The site on this DUF2059 domain-containing protein from Marinobacterium posed a problem of fitting hydrocarbon to hydrocarbon. Its helices presented a broad surface rich in methionine, leucine and alanine, interspersed with charged and amide side chains, so a binder had to cover the nonpolar parts while accommodating the polar ones. All structures and binding outcomes described here were computed and may be mistaken.

Target sequence: MRTLKYSLVLLWMLASPLQAAGLSTTAIEAYLETLPQVRALAEQLEAKGQGDFLKREIMPGTEHFDPHQRGVRALEQQAPDAHAELGRIVTASGFTSAGNWAQTGDRVVLAYGAVKVEAESPEILALAQSGASLDPAMLQMLSPEMRVQMQQAMTMAKAIAQVPAADKQMIRPYIARLDQAFEQ

Starting binder sequence: MEEEEEFEEYLEFFEENFEEFREELKKPGGDGPPERKKFRKKLSEMTRKLLYIIKNTSKFSKEELEYLILLLKMALIYNLFFLFYMILYYFIP

Backbone model:
């Protein structure tokens, strides 16, 4: 019976340090450094006719906003050579793995999105705060496709609303560079 | 009634624009980030117009006001989708 207590403590200690890191200028700079080669890899996949699964797998979820993580999992499953190349690209910039890069990428995109929403469409934050309940009569006015889109949007809005203030502060100097990378 | 004609004019304007937005969303990867940015800008303008109408007009019925609020939510939803798809285009050319 006493050995179970030590096992639980050990698991907790191993998990905490690797997942406690916040969004940092080092992480943002490393992420930005990877983008040209990640784009080149995406273009190679498209040229081989292997881009369609990625387009489908990255589509917004109804429960989580994690497109980088879903994209990396899809690559591992369906294009393992591309997954290995992604690993080489991101470790050259200081990430420990494609998964580590994907976690940073999702945080960067959420922080960027939060800053853009605050500046351009702050009403979206109110949608997230009000949006757990939709009026049933209004739901019946929507097609099934639009209901799914609304749930996807609510998930995105909640994720943006929950971005830490520290992450938004860290990303603000990089907005112009991110705008340029993702095109204005 | 004058009020009903004004409401219907607003509906036609917003429904016409929403059809354009829906058609653009059917193109995963789409025409690229400049087009997505253009649609987000138009959606932000529509959001501000809808908010102004809702706040400054007392002549709509409860049902009409609820539908205007739905249009507002749809404009916000499509704004988020175009923001996301603009970013995604980088990774799925």
């Amino acid at each position: 019976m006493r050995t179970l207590k030590y096992s639980l403590v050990l698991l907790w200690m191993l998990a905490s340090p690797l997942q406690a890191a916040g969004l940092s200028t080092t992480a943002i700079e490393a992420y930005l450094e990877t983008l040209p080669q990640v784009r080149a890899l995406a273009e190679q996949l498209e040229a081989k006719g292997q881009g369609d699964f990625l387009k489908r797998e990255i589509m917004p979820g109804t429960e989580h906003f994690d497109p980088h993580q879903r994209g990396v999992r899809a690559l591992e499953q369906q294009a393992p050579d591309a997954h290995a190349e992604l690993g080489r690209i991101v470790t050259a910039s200081g990430f420990t793995s494609a998964g580590n890069w994907a976690q940073t990428g999702d945080r960067v995109v959420l922080a960027y999105g939060a800053v853009k929403v605050e500046a351009e469409s702050p009403e979206i934050l109110a949608l997230a705060q009000s949006g757990a309940s939709l009026d049933p009569a209004m739901l019946q006015m929507l097609s099934p496709e639009m209901r799914v889109q609304m749930q996807q949007a609510m998930t995105m809005a909640k994720a943006i609303a929950q971005v830490p203030a520290a992450d938004k502060q860290m990303i603000r100097p990089y907005i112009a560079r991110l705008d340029q990378a993702f095109e204005q | 009634m004058e009020e009903e004609e004004e409401f219907e004019e607003y509906l036609e304007f917003f429904e016409e624009n929403f059809e354009e937005f829906r058609e653009e969303l059917k193109k995963p990867g789409g025409d690229g980030p400049p087009e997505r940015k253009k649609f987000r800008k138009k959606l932000s303008e529509m959001t501000r117009k809808l908010l102004y109408i809702i706040k400054n007009t007392s002549k709509f019925s409860k049902e009409e006001l609820e539908y205007l609020i739905l249009l507002l939510k749809m404009a916000l939803i499509y704004n988020l989708f175009f923001l996301f798809y603009m970013i995604l285009y980088y990774f799925i050319p």

The starting binder made most of its contacts through its third helix and the short tail after it, with support from helix 2. It served as the initial running best, and each variant was made from and compared with the running best of the time.

Carrying R40K, the binder was predicted to form a much weaker interaction than the running best. Lysine at this helix 2 position kept the salt bridge to target E120, while binder S44 lost its hydrogen bond to target S121 and binder T47 and L80 lost some packing. These changes did not readily explain so large an effect from a conservative edit.

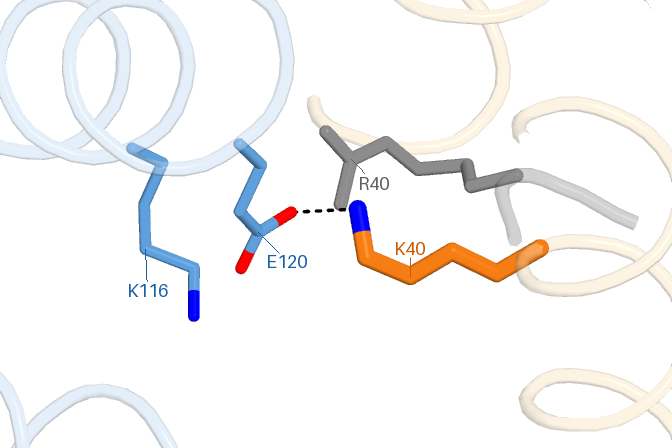
R40K near target K116 and E120, with the old side chain in gray, the new one in orange and target residues in blue. Each close-up shows one of several predicted models, with close polar atoms joined by dashes; the text counts only contacts that most of the models share.

The combination of R48A, Y67S and M74F was worth a look because it was predicted to impair binding. Position 48 had no stable contact either way. On helix 3, serine gave up the tyrosine's packing against target M141, and F74 exchanged target M146 for M138, L142 and M150. The lost aromatic contact may have mattered, but no edit was isolated.

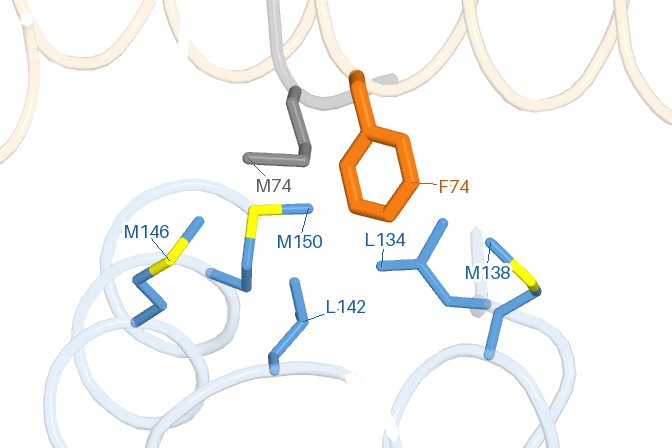
M74F among target L134, M138, L142, M146 and M150.

After K37Y, the binder was predicted to bind more loosely. Neither residue at this helix 2 position held a lasting contact with the target. Packing shifted slightly around binder L80 and F81, but the contacts offered no direct explanation.

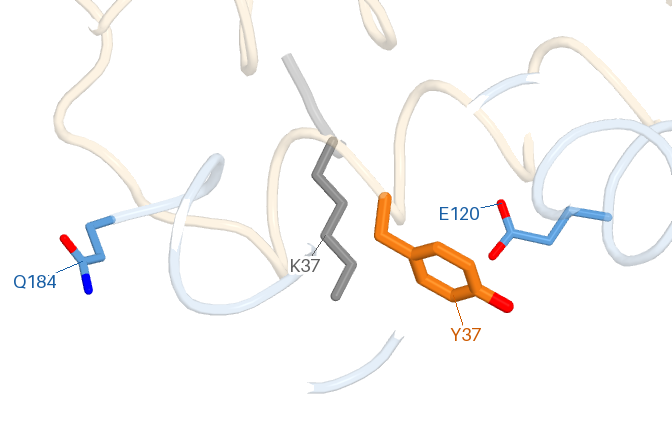
K37Y with target E120 and Q184.

With I69P, the modelled interaction was far weaker than that of the running best. Proline still lay against target M138, but it lacks the backbone NH that a helix needs and probably distorted helix 3. Consistent with this, contacts rearranged along the binder, and its Y67 left target M141.

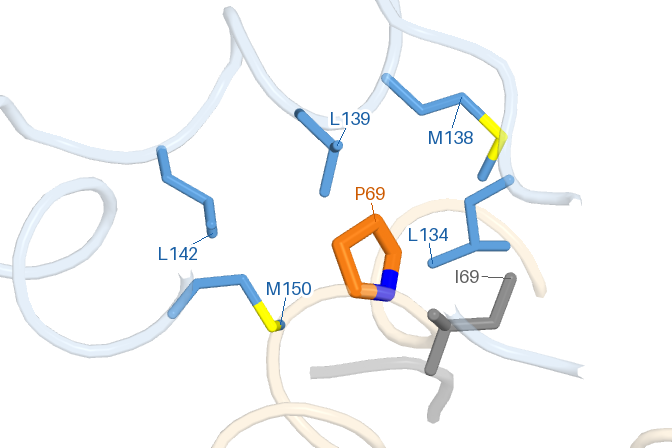
I69P near target L134, M138 and L139, with the old binder laid onto the new pose.

F81R was predicted to impair binding severely. The phenylalanine, on helix 3, had rested against target P60, Q149, Q152, A153 and M156, and with arginine no reliable binding arrangement emerged. Burying a charge among these uncharged residues was the probable cost.

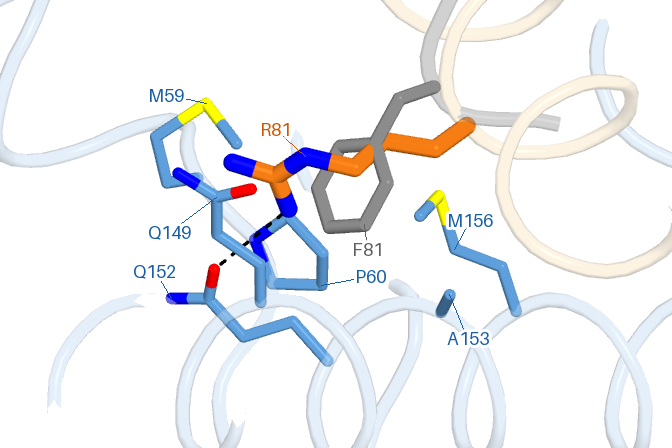
F81R with target M59, P60, Q149, Q152, A153 and M156.

After P33H, T47Y and N79S, binding was expected to be looser. On helix 2, histidine lost the proline's contact with target E183, while Y47 reached target I124 as well as E123. On helix 3, serine only grazed target S121, to which asparagine had hydrogen-bonded. Binder R40 also came close to the like-charged target K116. Any of these changes could have contributed.

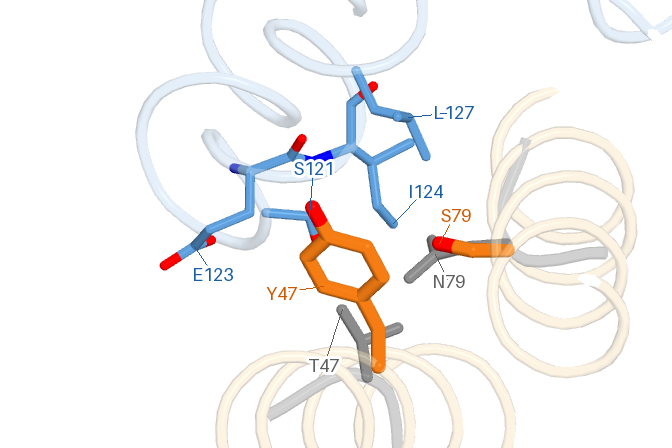
T47Y and N79S near target S121, E123, I124 and L127.

Carrying I77L and I92F, the binder formed a stronger predicted interaction and became the running best. In the middle of helix 3, L77 kept the isoleucine's contacts with target M150 and A153 and added L127 and M154. Leucine branches farther from the backbone, which may have suited this nonpolar pocket. In the tail, F92 retained target K55 and I58 but lost L54. This variant alone could not divide the credit.

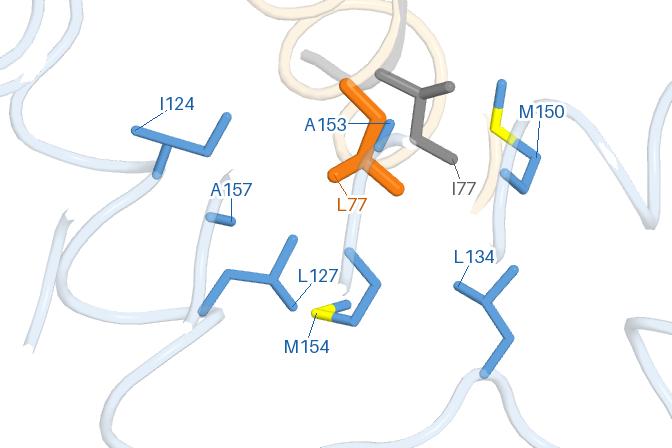
I77L among target L127, M150, A153 and M154.

R22S was worth a look because it was predicted to improve binding, and it was carried forward. In the running best, this helix 1 arginine had formed a salt bridge with target E145 and packed against M146. Serine gave up the salt bridge, kept M146, and hydrogen-bonded to target Q149 through both side chain and backbone. Binder E19 also reached target M146, suggesting that the smaller residue let helix 1 settle closer.

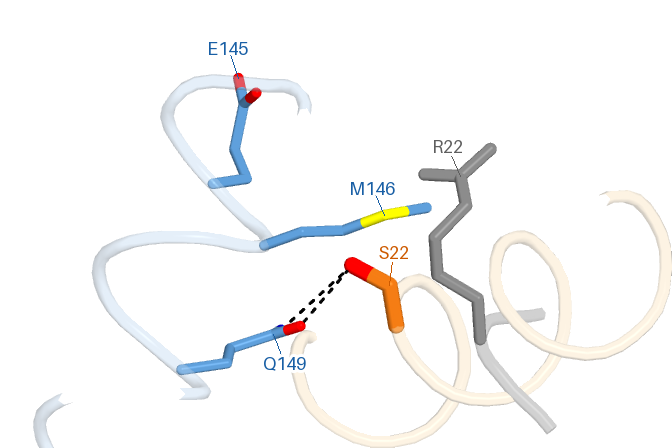
R22S beside target E145, M146 and Q149.

After N79D and F81L, the binder was expected to bind about as before, and the edits were not kept. Aspartate traded packing on target I124 for a hydrogen bond to S121. L81 lost target M59, P60 and Q152, kept Q149 and M156, and added A153. Position 81 thus seemed to accept a smaller hydrophobe, although the edits could have offset each other.

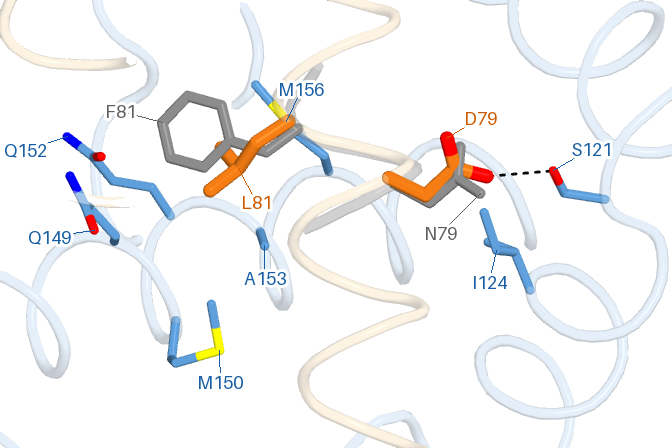
F81L and N79D with target S121, I124, Q149, A153 and M156.

With M74V, L77I and Y89D, all on helix 3, the computed interaction was much weaker than that of the running best. Valine no longer reached target L142 or M150, I77 lost target L134 and M154, and aspartate lacked the backbone hydrogen bond that Y89 had made to target R39. Binder E19 and S22 also left target M146. Every edit removed contacts, so none could be singled out.

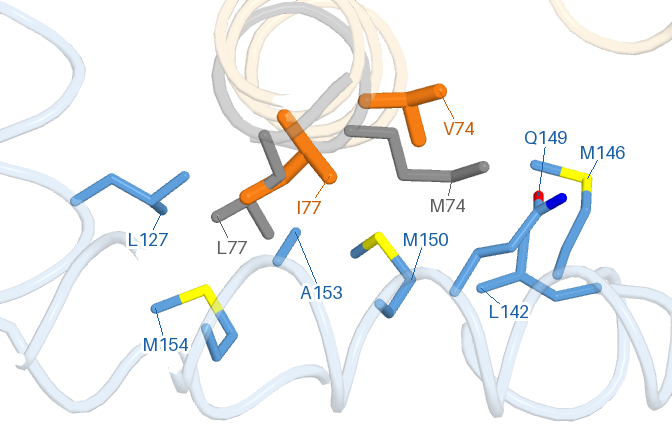
L77I and M74V near target L127, L142, M150, A153 and M154.

L51K together with I87V left predicted binding essentially unchanged, and neither was retained. On helix 2, lysine turned a packing contact with target E123 into a salt bridge. On helix 3, valine kept target V109 and F182 but lost Y112. The new ion pair brought no evident net gain.

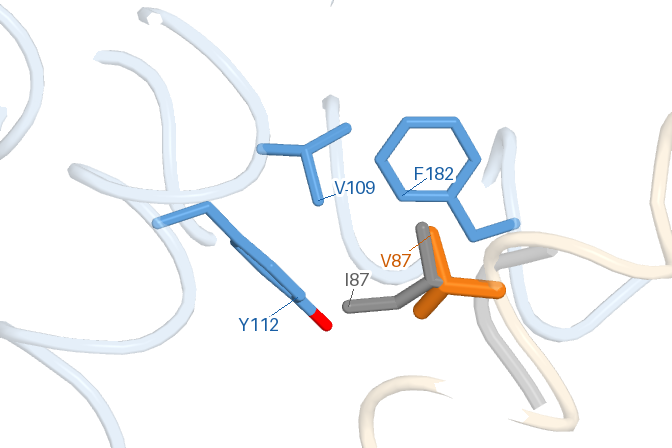
I87V with target V109, Y112 and F182.

After L77I alone, the binder was predicted to bind far more loosely. Isoleucine held target M150 and A153 but lost L127, L134 and M154, and binder E19, S22 and M74 lost packing too. Because the two residues are isomers, this reversal pointed to side-chain shape and supported leucine as a source of the earlier gain.

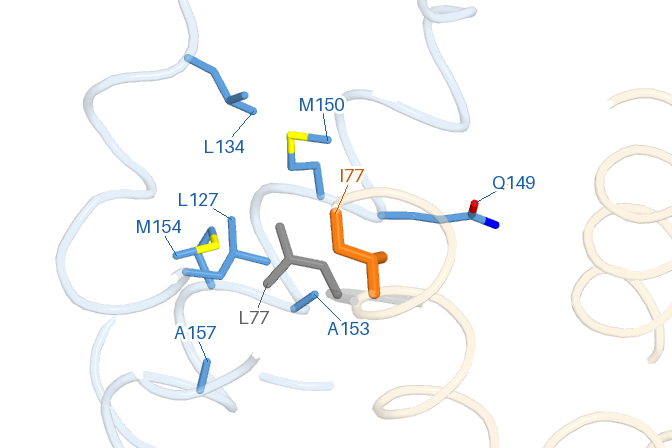
L77I among target L127, L134, M150, A153 and M154.

Carrying L83F, Y85L and Y90S, the binder was predicted to interact more strongly, and this variant became the running best. All three edits lay in the latter part of helix 3. L83 had only skimmed the target, whereas F83 packed against target Y112, G113 and K116, plausibly using the room left by the glycine. L85 preserved the contact with target M59. S90 gave up target L35 and A181 but kept F182 and the backbone hydrogen bond to R39, and added E183. Binder P28 also gained target D52 and R56, while the salt bridge from binder R40 disappeared. The individual contributions remained unresolved.

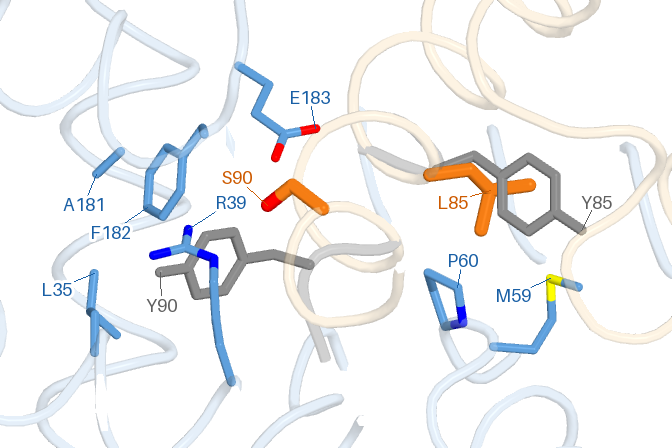
Y90S and Y85L with target L35, R39, M59, F182 and E183.

The set of E15M, F81L and F91M was worth a look because it did not move predicted binding, and the running best stood. M15, on helix 1, brushed target L142 and M146, where glutamate had made no stable contact. L81 kept target P60, Q149 and M156. At the end of helix 3, M91 made only glancing contacts in place of the phenylalanine's packing on target L35, V38 and F182. Both aromatic rings appeared replaceable in this combination.

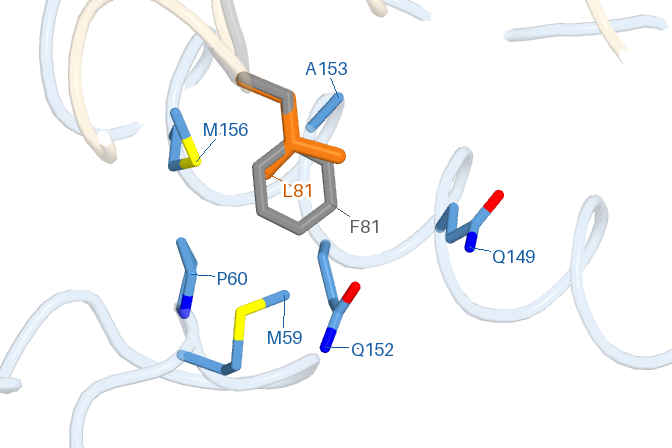
F81L with target M59, P60, Q149, Q152 and M156.

After M74I and F91M, binding was expected to be looser. I74 kept target M150 but lost L142, M91 again sat loosely, and binder E19 and S22 slipped off target M146. Since F91M had been tolerated in another combination, suspicion fell on the shorter, β-branched residue at position 74.

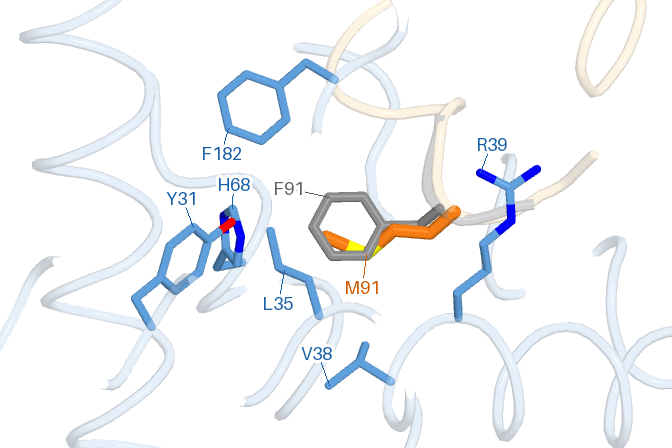
F91M near target Y31, L35, V38, H68 and F182.

With S22Q and Y78S, the modelled interaction was far weaker than that of the running best. Glutamine still touched target M146 but lost the serine's hydrogen bonds to Q149. On helix 3, Y78 had hydrogen-bonded to target Q149 and packed against it and M150, whereas serine made only marginal contact. The shared loss suggested that Q149 was an important polar anchor.

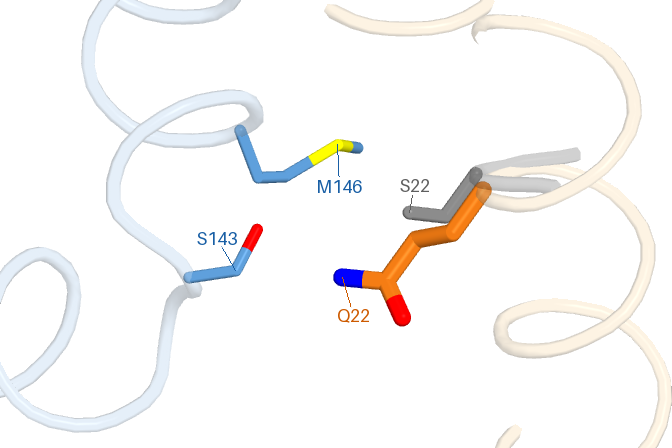
S22Q near target S143 and M146, with the old binder laid onto the new pose.

I87V combined with F91M had no clear effect on predicted binding and was not adopted. Valine retained target V109, Y112 and F182, while methionine moved from target L35, V38 and F182 to H68. This end of helix 3 again seemed tolerant of modest changes among nonpolar residues.

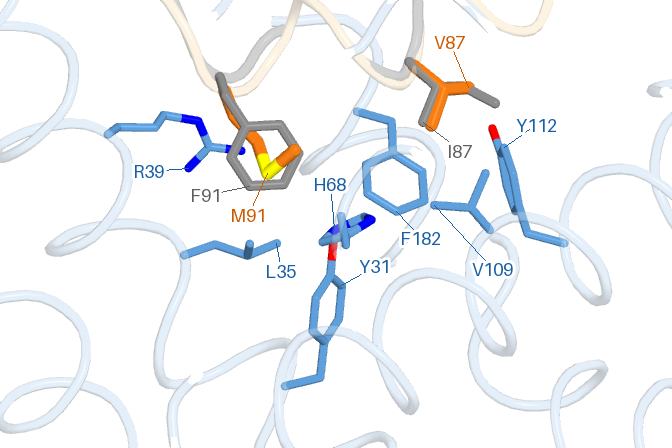
F91M and I87V with target L35, H68, V109, Y112 and F182.

After S22R, L77I and F83L, which restored starting residues, the binder was expected to bind much more loosely. R22 lacked the hydrogen bonds to target Q149, I77 lost target L127, L134 and M154, and L83 only skimmed target G113 and K116. The salt bridge between binder R40 and target E120 returned without compensating. L77I, costly on its own, could have accounted for much of the decline.

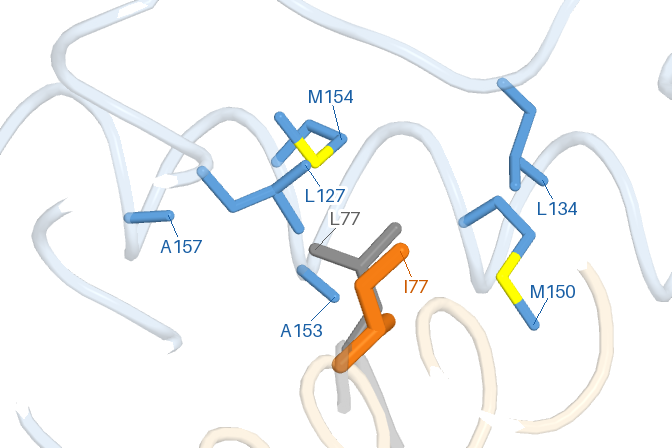
L77I with target L127, L134, M150, A153 and M154.

The best design overall carried R22S, I77L, L83F, Y85L, Y90S and I92F. It had a confidently modelled interface and was predicted to bind far better than the starting binder.

Final binder sequence: MEEEEEFEEYLEFFEENFEEFSEELKKPGGDGPPERKKFRKKLSEMTRKLLYIIKNTSKFSKEELEYLILLLKMALLYNLFFFFLMILYSFFP

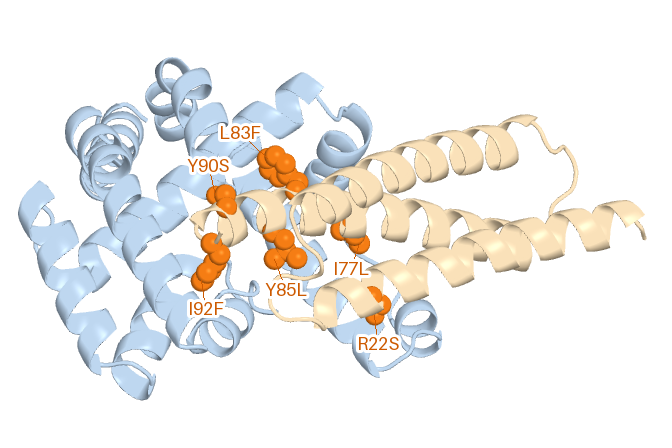
The final complex, with the target in pale blue, the binder in pale orange and side chains that differ from the start as orange spheres.

The predictions favored a continuous nonpolar face on binder helix 3, in which L76, L80 and F84 were never varied. The clearest preferences were leucine at position 77, facing target L127, L134, M150, A153 and M154, and serine at position 22, which shared target Q149 with binder Y78. Methionine at 74 and phenylalanine at 83 were also favored, though only through combined edits, as were L85, S90 and F92. Positions 81, 87 and 91 accepted leucine, valine and methionine, respectively, without gain. The predictions argued against isoleucine at 77, arginine at 81, proline at 69 and probably β-branched residues at 74, and, for unclear reasons, against R40K and K37Y in the starting binder. Overall, they favored well-fitted hydrophobic side chains and hydrogen bonds to target Q149 over additional salt bridges.